Student: A lone tryptophan stands out at the binding site of our target, a DUF2190 family protein from Gammaproteobacteria.

The target sequence is: MMGFQNKVNLQQAPAIAGDFASANPVISRLAGEGALVAGADGVTVGLFAWVSGKLVSNAGSGAPAGFIHRENQAAITTWLADSSNLIPKGRPVTVHVAGDFWAKTLTNATTGQKVFASTTTGEIKTDAAGATVTGYVETAWKVASDASAGELIKITTWGV

The starting design, a 72-residue minibinder, is: GPPLLVWFDLQRLGPNSNRARAFVDIENKETGKSEAYEITFRTRRRGTPYRRLRRIVRRIIRQLIPLLPPDL

The predicted pose of the binder on its target:
């Protein structure tokens, strides 16, 4: 049953990149015919991704197709205490076009900034809307929490 | 904006649940291209009437429109 609570351990684990950050709506892109699957190099969760045909990759051109959340992926190996963030080649991938997520920032981040995605890794930098960030593309996400480079930030398409 | 045709199928996730799910199809009438989406969301109250859930879904879809691929 989704949503049950367990009071045996009241201390929550620290937020992990790619985890849901709020109860705001989540919108996922569906494959239409067939499924979206991880391409040759797999797909790392907690990062941005692109779609070409039915293949998903953390590298691409233009605006990313969306963000990859850890817990909505079809691969259910994570409950075996596997800490791998990699969805292997050929496994189904869920791509989120909107939602609130925790993601690691490579730059100091301030609430209200825009989120930029590396076109080669899907990793995140933050900057003012409209900025030029070499190797990165501006996304629809905004920063919703302050943090130092290397820390997790909340990102949102819904606004603060 | 582009001439979009939007269809959705809406389901409450249980007779007394505050969670709902919509499957949405959005088509560009000029190109015939379409994309399908799944929306999951919560309401403040359990058992929210479907008329209100439809209104919430329409509001969410309106917020989705600017996020669609540019060639949709």
């Amino acid at each position: 049953m989704m949503g049950f609570q367990n009071k045996v351990n009241l201390q929550q684990a620290p937020a992990i990149a790619g985890d849901f950050a709020s109860a705001n709506p989540v919108i996922s892109r569906l494959a239409g015919e067939g499924a979206l699957v991880a391409g040759a190099d797999g797909v790392t969760v907690g990062l941005f991704a692109w779609v070409s045909g039915k293949l998903v990759s953390n590298a691409g051109s233009g605006a990313p197709a969306g963000f990859i959340h850890r817990e909505n992926q079809a691969a259910i190996t994570t409950w075996l205490a596997d800490s791998s963030n990699l969805i292997p080649k050929g496994r189904p991938v869920t791509v989120h076009v909107a939602g609130d997520f925790w993601a690691k920032t490579l730059t100091n981040a301030t609430t209200g900034q825009k989120v930029f995605a590396s076109t080669t890794t899907g990793e995140i930098k933050t900057d003012a809307a409209g900025a030029t960030v070499t190797g990165y593309v501006e996304t629809a996400w905004k920063v919703a929490s302050d943090a130092s480079a290397g820390e997790l930030i909340k990102i949102t398409t819904w606004g603060v | 904006g582009p001439p979009l045709l939007v269809w959705f199928d809406l389901q409450r996730l249980g007779p007394n649940s505050n969670r709902a799910r919509a499957f949405v199809d959005i088509e560009n009438k000029e190109t015939g291209k379409s994309e399908a989406y799944e929306i999951t969301f919560r309401t403040r109250r359990r058992g929210t009437p479907y008329r209100r859930l439809r209104r919430i879904v329409r509001r969410i879809i309106r917020q989705l429109i600017p996020l669609l691929p540019p060639d949709l």

How do they meet?

Tutor: Every structure and outcome here is computed, with no experiment behind it. The binder's third strand pairs with the target through backbone hydrogen bonds to target V26, S28 and L30. The binder's helix rests against target P25, I27, T157 and that tryptophan, W158.

Student: In the first round, does the binder replacement A36→W undermine what the starting design does well?

Tutor: No, it is predicted to keep pace. This third-strand position retains its backbone hydrogen bond and packing with target L30, and the indole also reaches target G32. The extra contact brings no evident gain, so the starting design remains the incumbent.

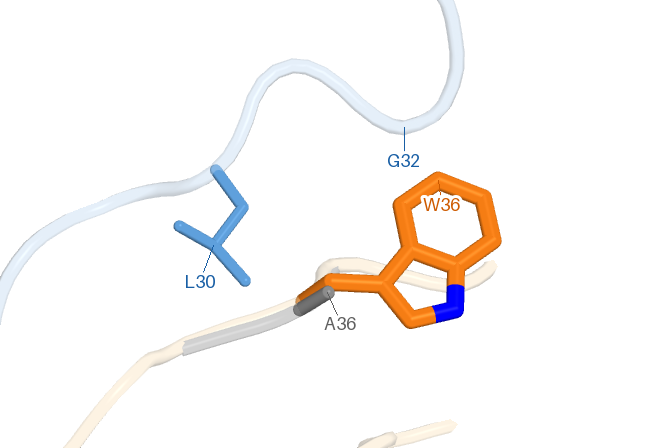
A36→W beside target L30 and G32, with the old side chain gray, the new one orange and target residues blue. Dashes in these pictures mark polar contacts in a single prediction; the discussion ignores those that don't recur across predictions.

Student: Can R19→N, Y37→R and E38→Q together be regarded as beneficial?

Tutor: No, they are predicted to be highly detrimental, leaving no reliable pose. In the incumbent, second-strand R19 has no steady contact. On the third strand, E38 bonds to the backbone of target S28 and touches L30, while Y37 covers target I27, R29 and V97. Swapping that ring for a positive charge beside a target arginine is a plausible cause, though this round cannot isolate it.

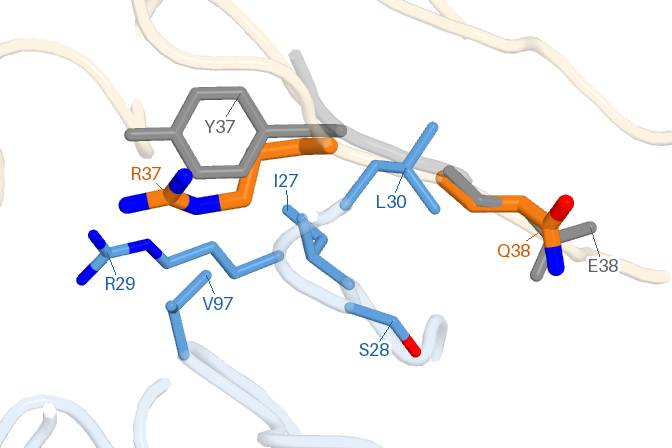
Y37→R and E38→Q, laid onto the earlier pose, with target I27, S28, R29, L30 and V97.

Student: What's the binding verdict on R19→Y?

Tutor: Indifferent, with no real change predicted. Neither arginine nor tyrosine steadily engages the target from this second-strand position, which probably explains the tolerance.

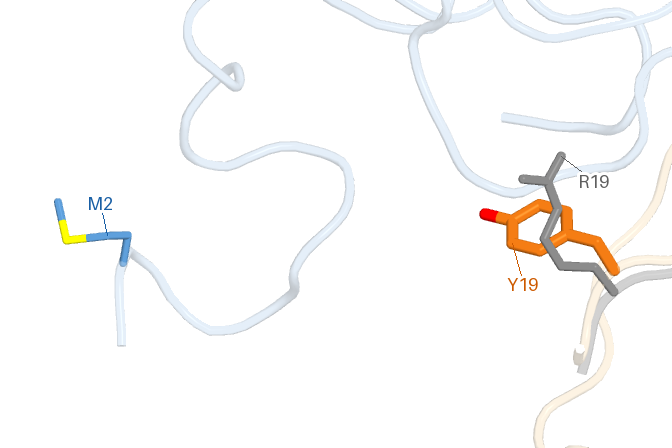
R19→Y, shown with target M2.

Student: Do F23→Y, E38→Q and I60→F improve binding?

Tutor: No, they make predicted binding worse. Binder residue 23, on the second strand, still touches target L30, and residue 38 keeps its contacts. On the helix, I60 lies against target P25 and I27, whereas phenylalanine meets P25 and W158. Losing the branched side chain's fit against I27 may matter, but the other replacements could contribute.

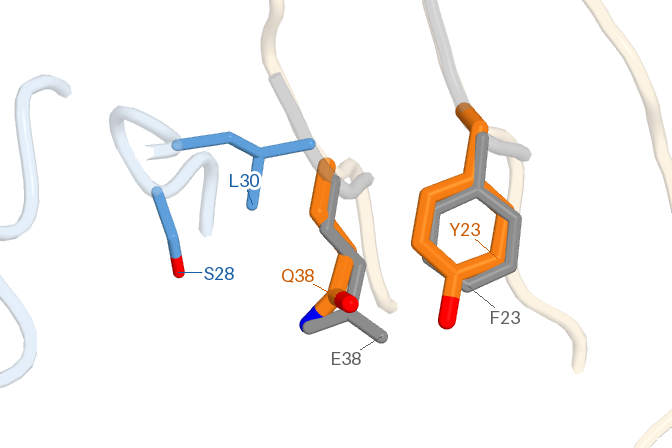
E38→Q and F23→Y near target S28 and L30.

Student: Does Y37→A make the association less stable?

Tutor: Yes, it is predicted to be far less stable, with no dependable pose. Alanine's methyl cannot span target I27, R29 and V97 as tyrosine does. Because this replacement comes alone, it strongly suggests that the ring anchors the interface.

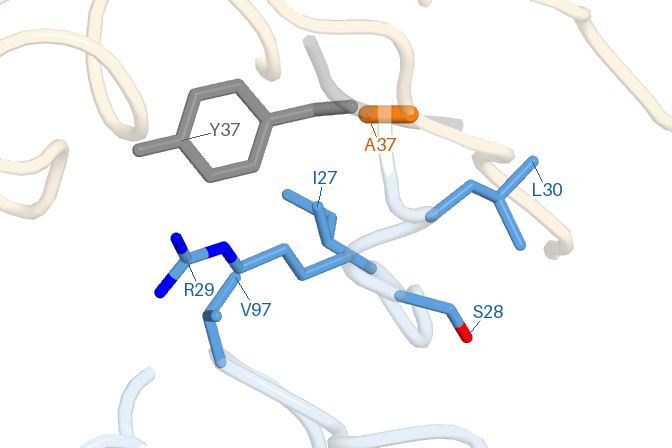
Y37→A with target I27, S28, R29, L30 and V97.

Student: Does F41→K undermine the incumbent?

Tutor: No, it keeps pace in the predictions. The third-strand phenylalanine rests on target P25; lysine touches both P25 and N24 as the pose shifts. Its long hydrocarbon stem may stand in for the ring.

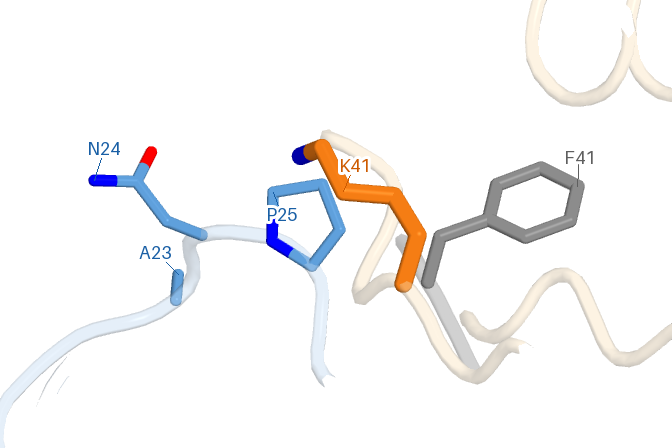
F41→K beside target A23, N24 and P25.

Student: Is Y37→K beneficial for engaging the target?

Tutor: No, the computed effect is severely detrimental, and the binder has no convincing placement. Here a flexible, charged chain apparently cannot replace a broad ring over target I27 and V97, and target R29 may repel it.

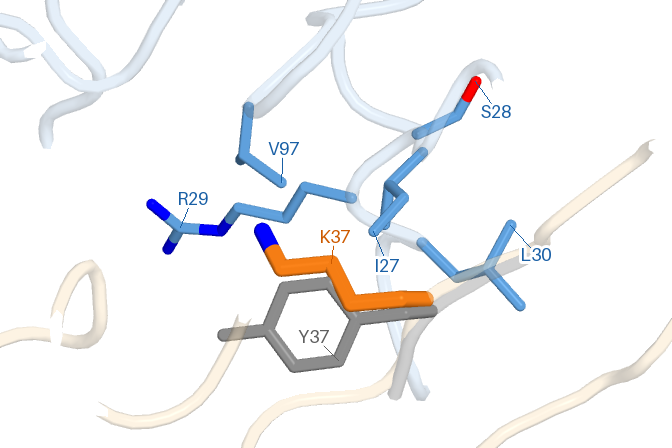
Y37→K, laid onto the earlier pose, with target I27, S28, R29, L30 and V97.

Student: What's the verdict on T40→F, F41→Y and L67→V?

Tutor: Unfavorable: weaker predicted binding. In the incumbent, T40 bonds to the backbone of target V26, F41 meets target P25, and helical L67 meets target T157. The variant's pose is too uncertain to show what becomes of those contacts or which replacement is responsible.

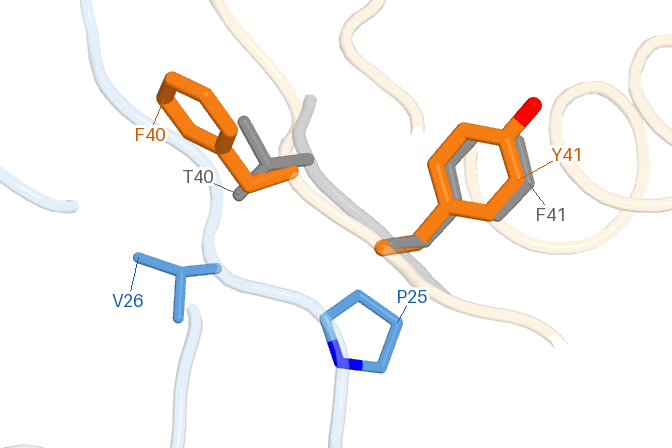
T40→F and F41→Y with target P25 and V26.

Student: Does T40→R improve binding?

Tutor: Yes, predicted binding improves greatly, and this variant becomes the incumbent. Arginine makes the same third-strand backbone hydrogen bond to target V26 as threonine. It adds length and positive charge, but the contacts do not explain the gain.

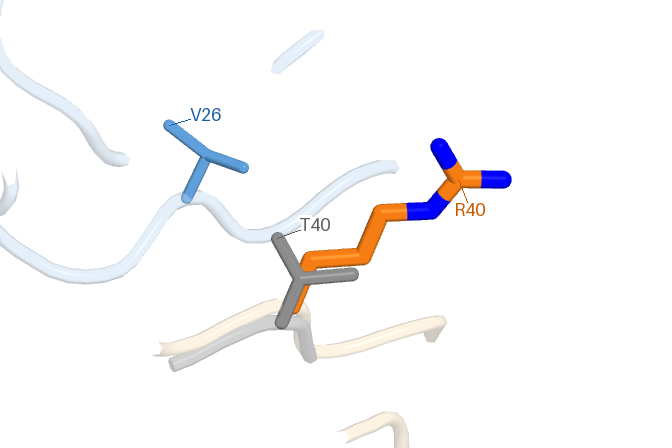
T40→R beside target V26.

Student: Do W7→K, K29→L and Q63→R undermine that design?

Tutor: No, they are predicted to build on it, and all three are carried forward with R40. Binder positions 7, on the first strand, and 29, in a loop, lack steady target contacts before and after. On the helix, R63 lies against target W158 as glutamine does, and adds a hydrogen bond to its backbone. Arginine's reach and donor groups suit that role, though the credit belongs to the trio.

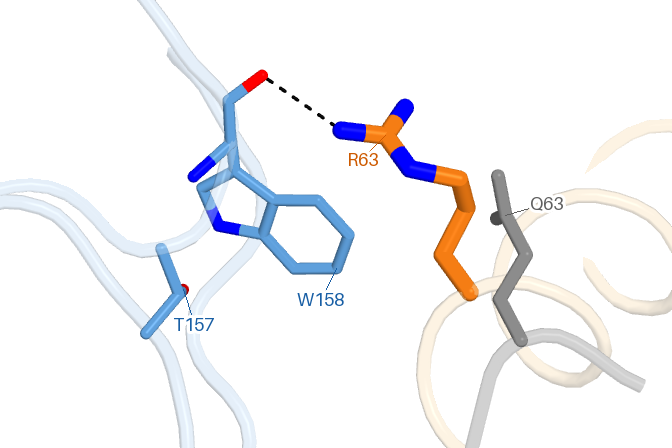
Q63→R with target T157 and W158.

Student: Does I60→Q make the association less stable?

Tutor: Yes, the modelled association weakens. Isoleucine on the helix bridges target P25 and I27, while glutamine keeps only P25. A polar amide seems a poor match for this hydrophobic patch. The earlier phenylalanine also loses I27, suggesting that shape matters too.

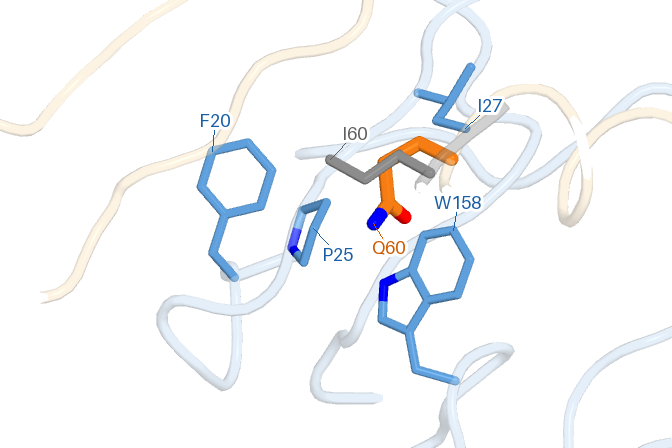
I60→Q among target F20, P25, I27 and W158.

Student: Can Y37→F, R40→H and D71→R be called beneficial?

Tutor: No, they are predicted to be detrimental. Binder F37 keeps target I27 and V97 but loses R29. H40 retains the backbone bond to target V26, and loop position 71 stays uninvolved. Elsewhere, binder E35 loses its salt bridge to target R29 and binder F23 leaves target L30, although binder L67 gains contact with target T157. The tyrosine hydroxyl may help position R29, but giving up binder R40 could also explain the decline.

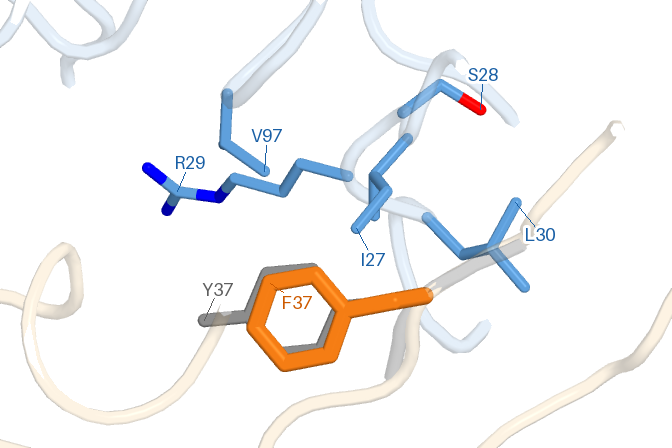
Y37→F with target I27, S28, R29, L30 and V97.

Student: What's the binding verdict on A36→T?

Tutor: Indifferent: expected binding is about the same, so alanine stays. The pose shifts, yet the backbone bond and packing with target L30 persist. With tryptophan also tolerated, this position seems to work mainly through its backbone.

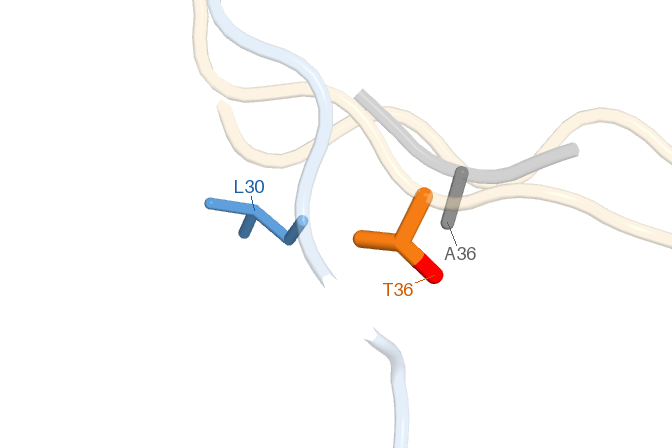
A36→T beside target L30.

Student: Do N18→F, F23→Q and L64→K improve binding?

Tutor: No, predicted binding is far worse. Binder loop position 18 has no steady contact either way, and Q23 still touches target L30. On the helix, however, lysine loses the contact L64 makes with target I27. The pose moves, and binder R63 loses its hydrogen bond to target W158. Putting a charge at a hydrophobic contact is a likely contributor, though it is not tested alone.

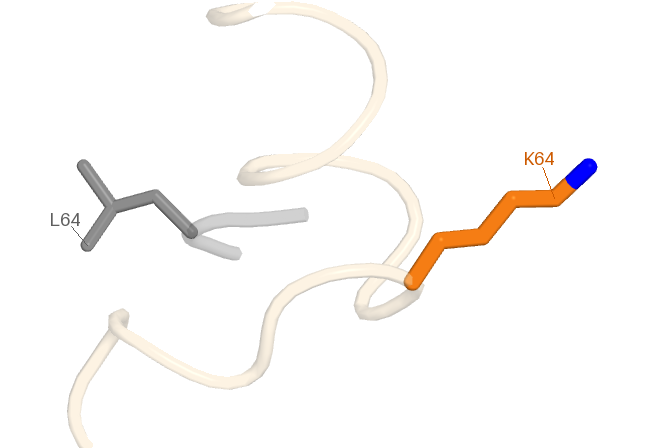
L64→K, with the old binder laid onto the new pose and no target residue close enough to draw.

Student: Does R46→P destabilize the association?

Tutor: No, computed stability is about the same. Neither residue steadily touches the target, and this binder loop apparently accommodates proline's restricted backbone.

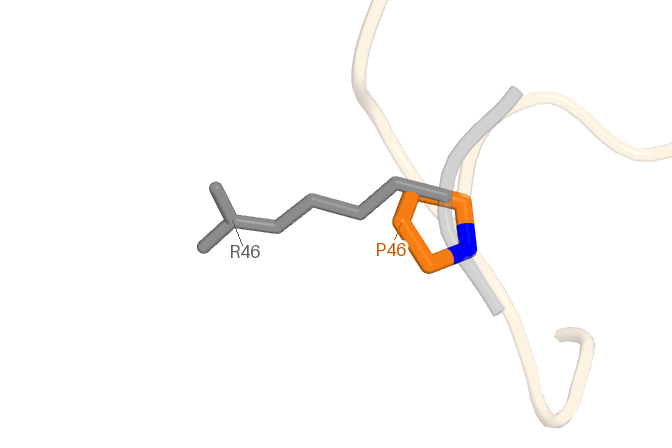
R46→P, with no target residue near enough to show.

Student: Do F41→Y, R59→L and L67→F undermine the incumbent?

Tutor: Yes, they are predicted to undermine it badly. Binder Y41 still rests on target P25, and helix position 59 has no steady contact either way. Binder L67 only grazes target V97, A98, A140 and T157, whereas phenylalanine presses against the last three. Crowding is conceivable, but the contacts do not establish a cause.

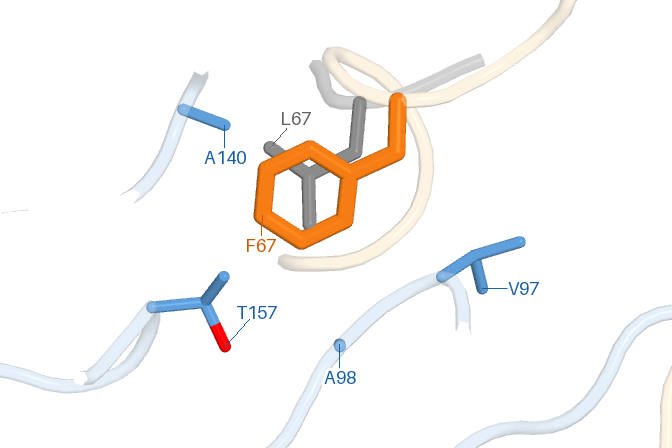
L67→F with target V97, A98, A140 and T157.

Student: Is R45→K beneficial?

Tutor: No, it is predicted to be inconsequential. It preserves the positive charge in a binder loop, where neither side chain has a lasting target contact.

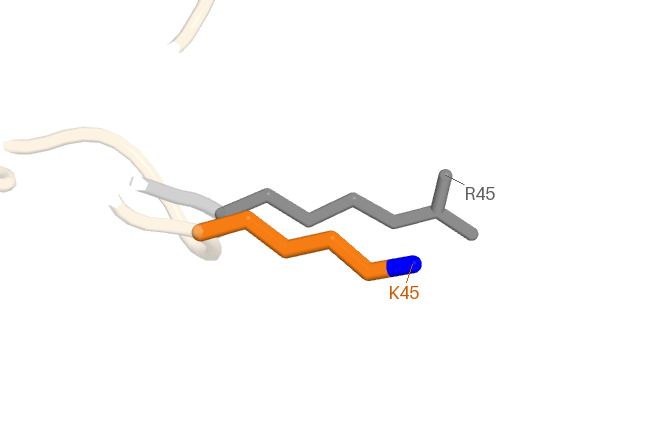
R45→K, with no target residue within drawing range.

Student: What's the verdict on P66→E?

Tutor: Indifferent: no real change in modelled binding, so proline stays. Neither residue engages the target from this helix position. The pose shifts and binder L67 settles against target T157, without evident benefit.

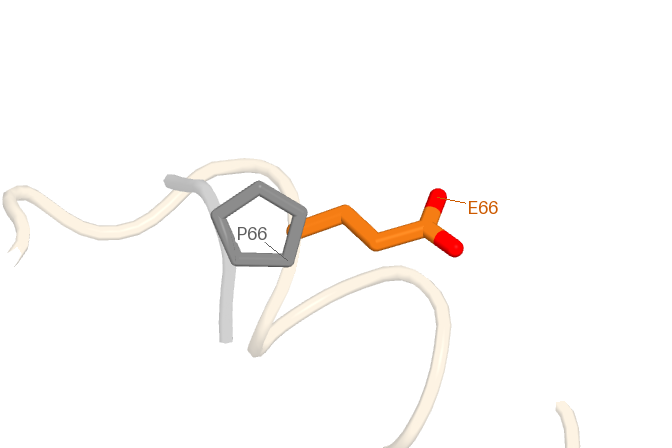
P66→E, with no target residue close enough to appear.

Student: Which design comes out best overall?

Tutor: The one carrying T40→R, W7→K, K29→L and Q63→R. It is predicted to bind far better than the start, with a confidently modelled interface.

Its sequence is: GPPLLVKFDLQRLGPNSNRARAFVDIENLETGKSEAYEIRFRTRRRGTPYRRLRRIVRRIIRRLIPLLPPDL

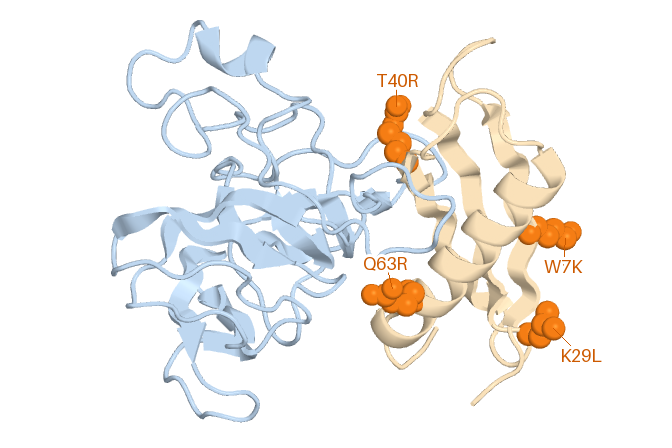
The whole final complex, with the target pale blue, the binder pale orange and side chains that differ from the start as orange spheres.

Student: So what does this target want from a binder?

Tutor: The predictions favor a strand whose positions 36, 38 and 40 pair with the backbone of target L30, S28 and V26, backed by hydrophobic packing around target I27. Binder Y37 is the clearest anchor, spanning target I27, R29 and V97, while binder I39, I60 and L64 also cover I27. Binder E35 supplies a salt bridge to target R29, and binder F23 meets target L30.

They also favor arginine at binder position 40, for reasons the contacts leave open, and the combination that includes binder R63 reaching the backbone of target W158. Binder positions 19, 36, 41, 45, 46 and 66 tolerate the single replacements tried.

They argue against alanine or a positive charge at binder 37, against glutamine at 60 and, less directly, against lysine at 64. Extra bulk is no shortcut: phenylalanine at binder 40, 60 or 67 appears only in combinations with weaker predicted binding.